Our target is a GIY-YIG domain-containing protein from Bacteroidota, with this sequence: MPYLVYILYSEKLNRFYVGTTDDAERRLLEHNTAHYQDAYTVKGIPWTIYLTIACTNSEQAYKLERFVKKMKSSVFIQKLKDVPGVLESVLAKI

Our starting binder is a nanobody, numbered sequentially along its chain: EVQLVESGGGLVQPGGSLRLSCAASGFTIRFNAMSWVRQAPGKGLEWIGRIDFNGNTNYNPSLESLVTISRDNSKNTLYLQMNSLRAEDTATYYCARELAYVPGSRGPGGMGVWGQGTTVTVSS

Here is the predicted structure of the unmutated complex.
Amino acid sequence: MPYLVYILYSEKLNRFYVGTTDDAERRLLEHNTAHYQDAYTVKGIPWTIYLTIACTNSEQAYKLERFVKKMKSSVFIQKLKDVPGVLESVLAKI
Amino acid sequence: EVQLVESGGGLVQPGGSLRLSCAASGFTIRFNAMSWVRQAPGKGLEWIGRIDFNGNTNYNPSLESLVTISRDNSKNTLYLQMNSLRAEDTATYYCARELAYVPGSRGPGGMGVWGQGTTVTVSS
């Protein structure tokens, strides 16, 4: 059952990818070996882990993933990593 | 239930060595960034180091020569090996699952789950 939210960064695209998993290392490998047919994912190789978040359960992980994707904001993603209290505030809302 | 239970603390002489254990339940250590943190009496929390998903370790530079973090994935158990212990290493030692993990950081962005701690006393 996935409980991690993982955020990958592509320096090539200067863009993020957001997903859920129970194994971020495996997902990173899959993104970087073109396992996906999505042109966006392939164009962004190589991806690196920007941030992972260990949620309490799968429900929290899916809610957080959905929230982050809905914001559609790379600045917001950067704040999750860099600004104390932002992640905790988001987790309290969802 | 997600739990972390530390063990292996006790009294040890200066110059001695000690290995602490942290048994995890309710999640898989292998897929997480796991930290050790200590708190000396009357002091704040001091991050010791972490082991990440890939088995890579990062340490507090002031402690790097004294400690080694490892894990046994088959036992879902995290370890802290400490050598050449000194009186200033007297502390309660905690294991923790990192809430937010940033690769290459020298300190965690926060802990989501803490153990209860095990006390190490270094005394003549």
């Amino acid at each position: 059952m996935p409980y991690l939210v993982y955020i990958l960064y592509s320096e090539k695209l200067n863009r993020f990818y957001v997903g859920t998993t129970d194994d971020a290392e495996r997902r990173l490998l899959e993104h970087n070996t073109a396992h996906y047919q999505d042109a966006y994912t392939v164009k962004g190789i190589p991806w690196t882990i920007y941030l992972t978040i260990a949620c309490t359960n799968s429900e929290q992980a899916y809610k957080l993933e959905r929230f982050v994707k809905k914001m559609k904001s790379s600045v917001f993603i950067q704040k999750l990593k860099d600004v104390p209290g932002v992640l905790e505030s988001v987790l309290a809302k969802i | 239930e997600v739990q972390l239970v530390e063990s292996g603390g006790g009294l040890v002489q200066p110059g001695g060595s000690l290995r602490l254990s942290c048994a995890a339940s309710g999640f898989t250590i292998r897929f997480n960034a796991m930290s050790w943190v200590r708190q000396a009496p009357g002091k704040g929390l001091e991050w010791i180091g972490r082991i990440d998903f890939n088995g890579n370790t990062n340490y507090n530079p002031s402690l790097e020569s004294l400690v080694t973090i490892s894990r046994d994935n088959s036992k879902n158990t995290l370890y802290l090996q400490m050598n050449s212990l000194r009186a200033e290493d007297t502390a309660t030692y905690y294991c923790a699952r990192e809430l937010a993990y940033v690769p290459g950081s020298r300190g965690p962005g926060g802990m989501g789950v803490w153990g209860q701690g095990t006390t190490v006393t270094v005394s003549s």

Every structure and binding effect here is computed, and none is measured.

We begin with A100R and V102M in the binder's CDR3 loop. Ala100 only grazes the target's Leu51, Thr52 and Leu87, while Val102 rests against its Lys81. Relative to the starting design, our incumbent, predicted binding deteriorates sharply. The variant cannot be placed reliably on the target, so we have no new contacts to read. A charged arginine may sit badly between leucines, but the methionine could also be responsible.

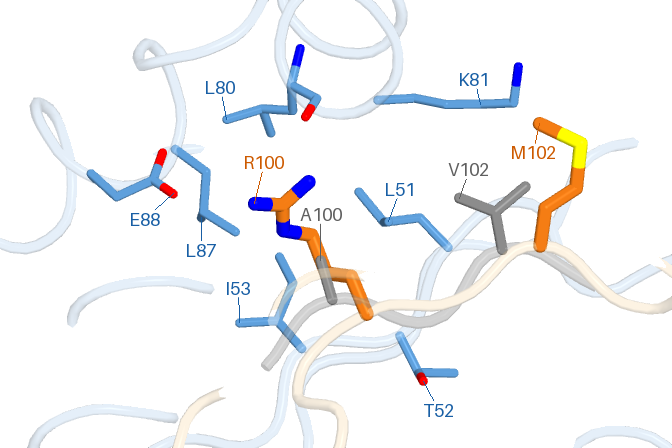
A100R and V102M are overlaid on the earlier pose, with old side chains gray, new ones orange, and target Leu51, Thr52, Ile53, Leu80, Lys81, Leu87 and Glu88 blue. These views use one predicted model apiece and draw its polar contacts as dashes; the text follows the consensus of the predictions, so the two can differ.

Now take E98N, at a CDR3 glutamate that just brushes the target's Ala54. The thing to know about E98N is that it weakens the predicted interaction. No dependable complex emerges, and so faint a contact hardly explains the loss. Perhaps the glutamate supports the loop's own shape.

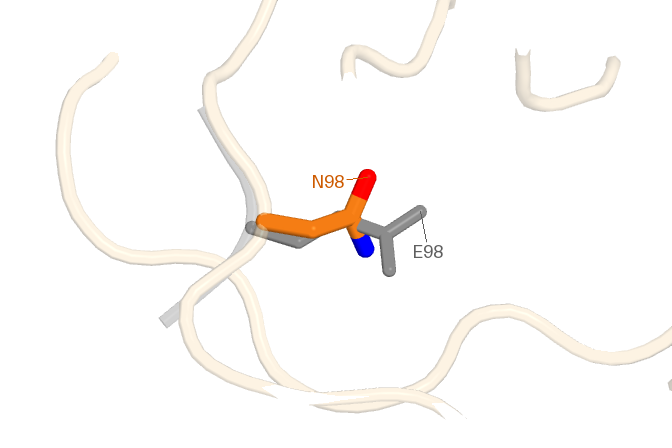
E98N is overlaid on the earlier pose, with no target residue near enough to draw.

Further along CDR3, P103L replaces a proline lying against the target's Ile49. Here's what P103L does to this binder: it greatly lowers predicted affinity. The new contacts are uncertain. Since leucine is also nonpolar, the proline's compact ring or its restraint on the backbone may be what matters.

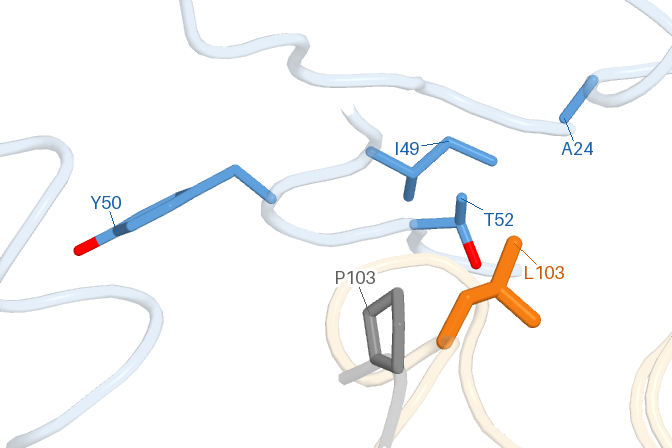
P103L is set on the earlier pose beside target Ala24, Ile49, Tyr50 and Thr52.

The next variant pairs F31R with Y101F. Phe31, in CDR1, leans on the target's Asp22 and Asp23, and Tyr101, in CDR3, makes a backbone-to-backbone hydrogen bond with its Thr52. When the pair is introduced into the incumbent, modelled binding is severely weakened, and no clear binding geometry remains. Phenylalanine could make the same backbone bond, so we might suspect the lost ring at 31 or the lost hydroxyl at 101, without being able to choose.

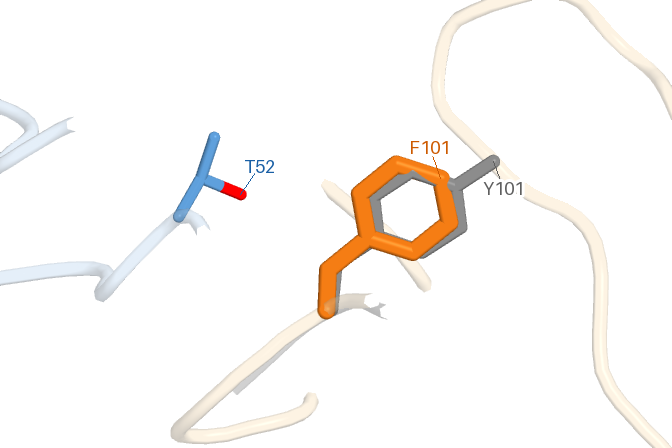
Y101F is shown with target Thr52.

Consider R97I with P103D. Arg97, in CDR3, lies against the target's Ala54 and hydrogen-bonds to the backbone of its Cys55, while Pro103 meets its Ile49. With these mutations, affinity is expected to fall a long way. We have no trustworthy structure, but isoleucine's side chain cannot donate that hydrogen bond, and aspartate would bring a charge to a nonpolar contact. Either could be costly.

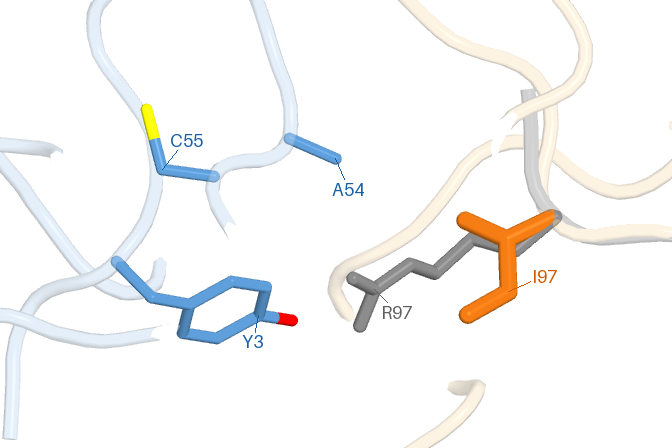
R97I is laid onto the earlier pose near target Tyr3, Ala54 and Cys55.

R97A with A100T changes that same arginine, along with the alanine that skims the target's Leu51, Thr52 and Leu87. Against the incumbent, computed binding deteriorates greatly, and the bound arrangement is unresolved. Losing the arginine's bond to target Cys55 is again plausible as a cause, though the branched, polar threonine may contribute.

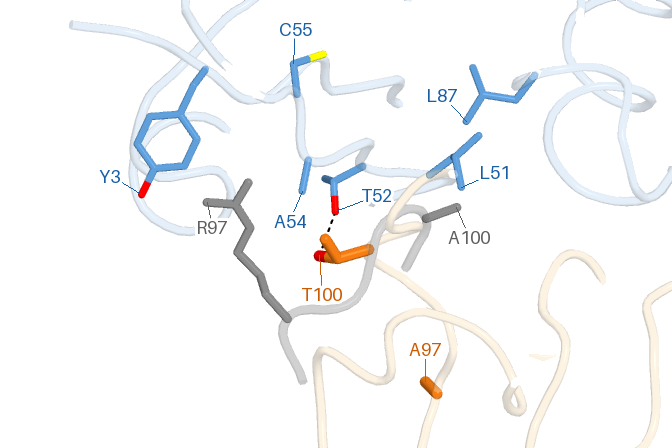
A100T and R97A appear with target Tyr3, Leu51, Thr52, Ala54, Cys55 and Leu87.

Next come F53Y, R97I, V102L and P103Q together. The binder's Phe53, in CDR2, sits against target Ala24, Glu25 and Thr52. Its Arg97 engages target Ala54 and Cys55, and its Val102 and Pro103 meet target Lys81 and Ile49, respectively. The thing to know about this set is that it badly weakens the predicted interaction. With two loops altered and no reliable placement, we cannot single out a cause.

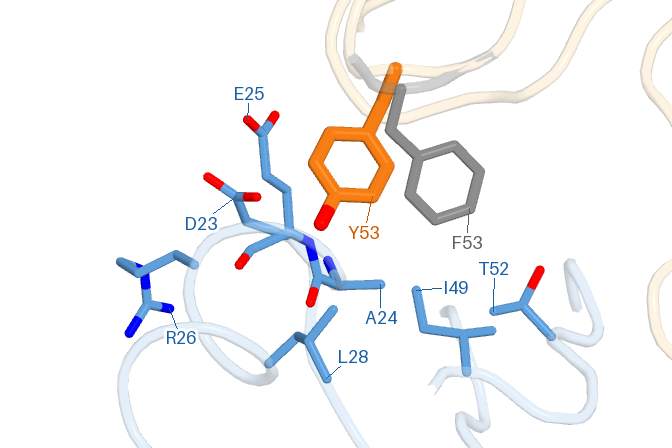
F53Y is superimposed on the earlier pose among target Asp23, Ala24, Glu25, Arg26, Leu28, Ile49 and Thr52.

Another variant combines F31Y, N32Y, A100I and Y101N. In CDR1, Phe31 contacts target Asp22 and Asp23, and Asn32 both touches and hydrogen-bonds to target Tyr3. In CDR3, Ala100 grazes target Leu51, Thr52 and Leu87, and Tyr101 pairs with that threonine's backbone. Here's what the combination does: it lowers predicted affinity steeply. Its contacts cannot be assigned. A bulky tyrosine may spoil the fit of the small Asn32, but we learn little about any one mutation.

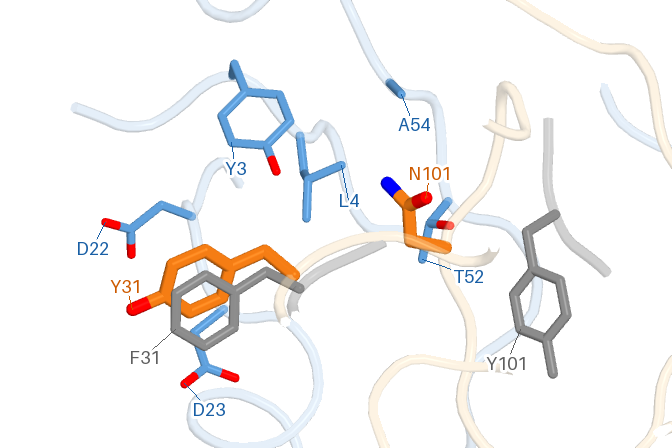
F31Y and Y101N are overlaid on the earlier pose with target Tyr3, Leu4, Asp22, Asp23, Thr52 and Ala54.

F53N, on its own, puts a small amide in place of the binder's ring beside target Ala24, Glu25 and Thr52. When it is introduced, predicted binding is much weakened, and the binder finds no convincing position. The likely reading is that this spot, where a target helix meets a strand, needs a broad nonpolar surface that asparagine lacks.

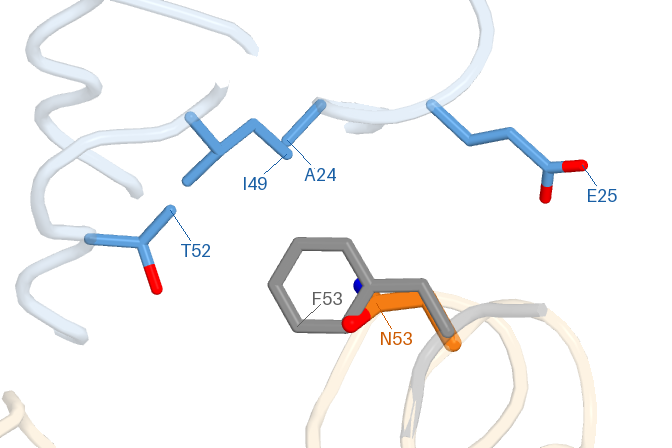
F53N is set on the earlier pose beside target Ala24, Glu25, Ile49 and Thr52.

Now we have N54H with L99W. The binder's Asn54, in CDR2, lightly touches target Glu25. Its Leu99, in CDR3, shares a backbone hydrogen bond with target Ala54 and nestles against the target's helical Leu87 and Leu91. Given both changes, affinity is expected to drop substantially. No reliable complex shows us why. Tryptophan may be too large to fit there while preserving the backbone bond, although the histidine cannot be cleared.

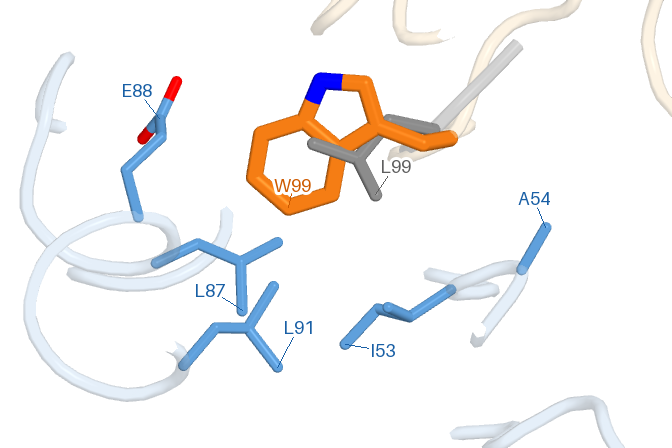
L99W is shown among target Ile53, Ala54, Leu87, Glu88 and Leu91.

N32I and Y101A alter the binder's hydrogen-bond partners for target Tyr3 and Thr52, respectively. For this pair, predicted binding deteriorates heavily, so the starting design remains the incumbent. The new geometry is uncertain. Isoleucine lacks the amide that probably holds target Tyr3, and removing the binder's tyrosine ring may unsettle CDR3.

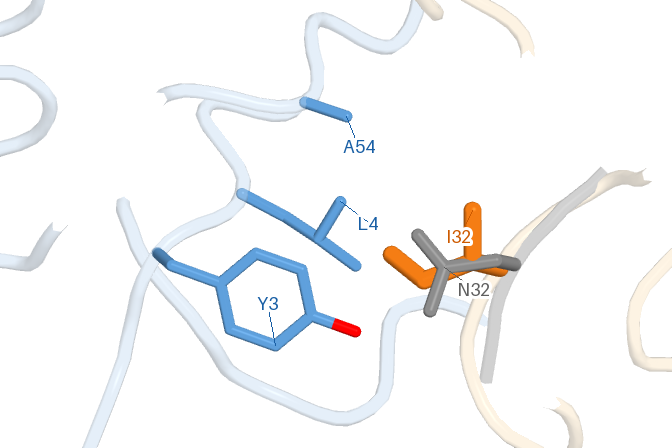
N32I is laid onto the earlier pose near target Tyr3, Leu4 and Ala54.

Take A100I with G110S, both in CDR3. Ala100 hardly reaches target Leu51, Thr52 and Leu87, and Gly110 has no lasting contact with the target. The thing to know about this pair is that it greatly strengthens the predicted interaction. Ile100 now presses against target Leu51, Ile53 and Leu87, and Ser110 hydrogen-bonds to target Glu88. Isoleucine seems to fill a hydrophobic space between strand and helix that alanine leaves mostly empty, while serine offers a hydroxyl to a carboxylate. We cannot divide the credit. Notice that A100I also belongs to an earlier, much poorer variant, so a group's result need not describe each member. Both mutations carry forward in the new incumbent.

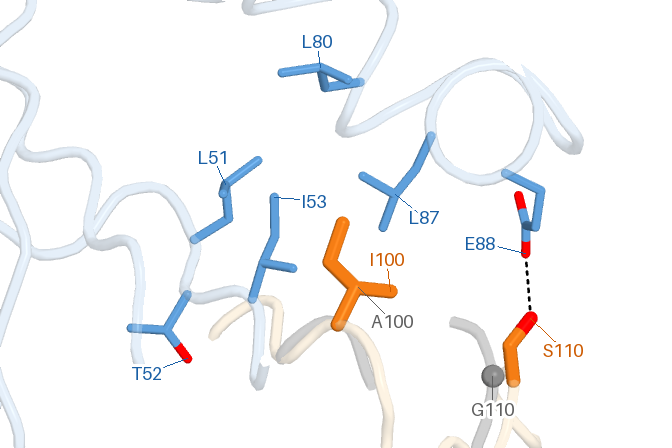
A100I and G110S appear with target Leu51, Thr52, Ile53, Leu80, Leu87 and Glu88.

On that background come F31Y and P103L. The binder's Phe31 now rests on target Asp23, and its Pro103 still meets target Ile49. Here's what they do to this binder: they lower computed affinity sharply, leaving no dependable structure. P103L is damaging alone in the starting design, so it may be enough to explain this, and the tyrosine's effect stays unknown. Neither is kept.

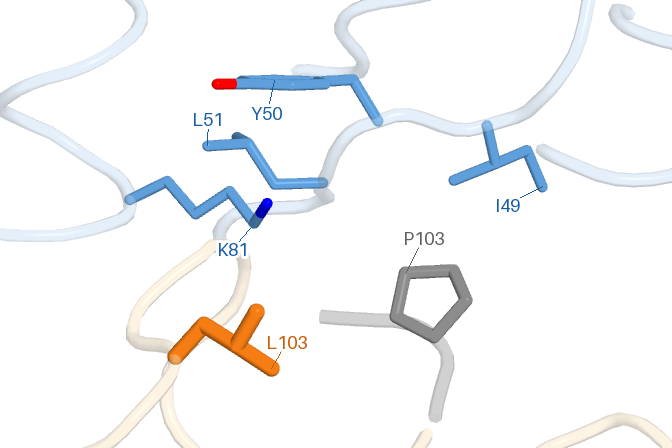
P103L is overlaid on the earlier pose with target Ile49, Tyr50, Leu51 and Lys81.

R30G removes a CDR1 side chain that makes only glancing contact with target Glu25. When R30G is introduced into the incumbent, predicted binding is improved. Gly30 makes no persistent target contact, so its own contacts do not explain the gain. Glycine may let the loop or its neighbours settle differently. This variant becomes the incumbent.

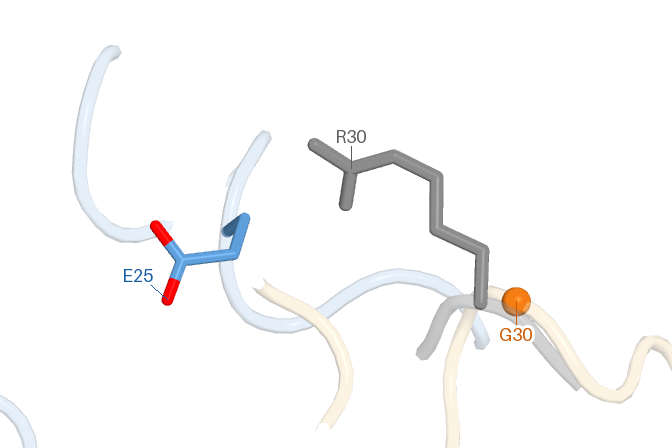
R30G is shown with target Glu25.

Now combine F27D, F31H, L99W and P103S. In CDR1, Phe27 brushes target Tyr3 and Phe31 lies against target Asp23. In CDR3, Leu99 bonds to the backbone of target Ala54 and touches target Leu87, while Pro103 meets target Ile49. With this set, affinity is expected to decrease greatly, and the incumbent stands. The new contacts are unresolved. L99W and the loss of Pro103 both recur from other poor variants, which makes them suspects, but nothing is isolated here.

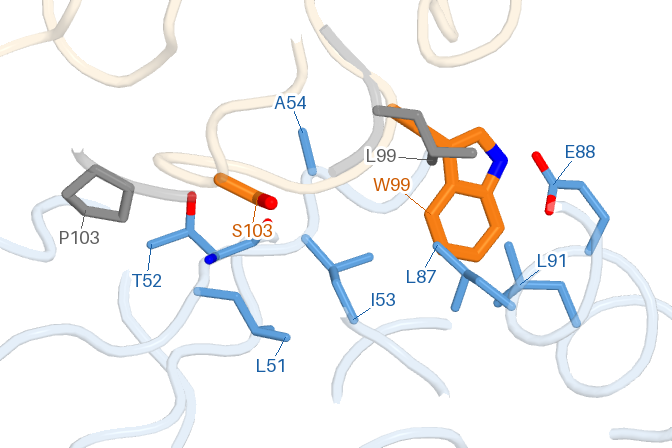
L99W and P103S are set on the earlier pose among target Leu51, Thr52, Ile53, Ala54, Leu87, Glu88 and Leu91.

Consider G30R, F31H, N54Y and I100M. In the incumbent, Gly30 has no stable target partner, Phe31 rests on target Asp23, Asn54 touches and hydrogen-bonds to target Glu25, and Ile100 contacts target Ile53 and Leu87. Relative to that design, predicted binding improves, and all four mutations are kept.

The restored Arg30 forms a salt bridge with target Glu25. The binder's His31 stays against target Asp23 and adds hydrogen bonds to it and to the backbone of target Asp22, which a phenylalanine ring cannot do. The binder's Tyr54 lies against Glu25 without the former hydrogen bond, and its unchanged Phe53 gains contact with target Ala24. Its flexible Met100 reaches target Leu51, Ile53, Leu80, Lys81 and Leu87. Better pairing with the acidic patch and fuller occupation of the hydrophobic space probably help, but no mutation can claim the gain alone. Since removing Arg30 is favorable earlier, it may be useful only with these neighbours, or they may simply outweigh its cost.

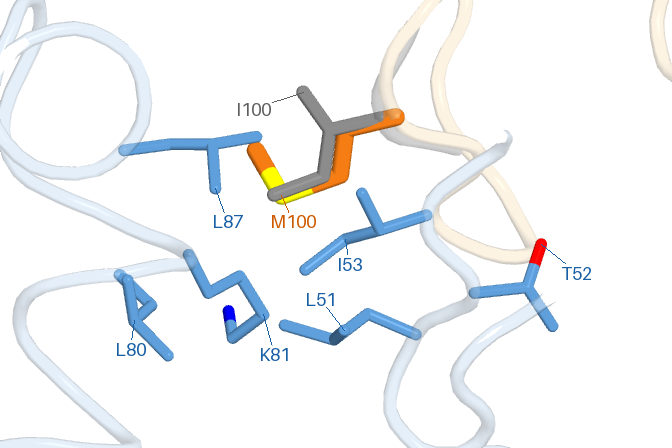
I100M is shown among target Leu51, Thr52, Ile53, Leu80, Lys81 and Leu87.

That variant is the best overall. It differs from the start by F31H, N54Y, A100M and G110S, has a confidently modelled interface, and is predicted to bind far better. Here is its sequence: EVQLVESGGGLVQPGGSLRLSCAASGFTIRHNAMSWVRQAPGKGLEWIGRIDFYGNTNYNPSLESLVTISRDNSKNTLYLQMNSLRAEDTATYYCARELMYVPGSRGPGSMGVWGQGTTVTVSS

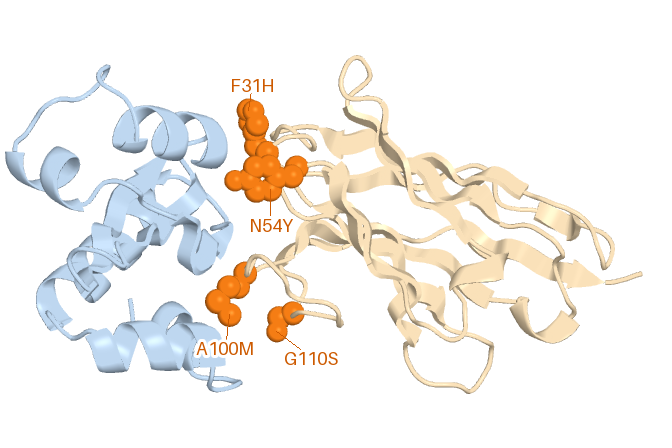
The whole final complex shows the target in pale blue and the binder in pale orange, with side chains that differ from the start as orange spheres.

So what does this target want? The predictions favor a CDR3 whose backbone, at Leu99 and Tyr101, pairs with the target strand at Ala54 and Thr52. They favor leucine at binder position 99, against target Leu87 and Leu91, and a sizeable hydrophobic side chain, methionine or isoleucine, at 100, accompanied by Ser110 bonding to target Glu88. Around these, the binder's Arg97 holds the backbone of target Cys55, its Asn32 bonds to target Tyr3, and its Val102 and Pro103 cover target Lys81 and Ile49. At the target's acidic patch, from Asp22 to Glu25, the favored binder keeps Phe53 and surrounds it with the hydrogen-bonding His31, the aromatic Tyr54 and, in that company, Arg30.

The clearest things to avoid are F53N, P103L and, less severely, E98N, each of which lowers predicted affinity alone. The predictions also lean against tryptophan at binder position 99, arginine at 100, and replacing the binder's Asn32, Arg97, Tyr101 or Val102, though those warnings rest only on combined mutations.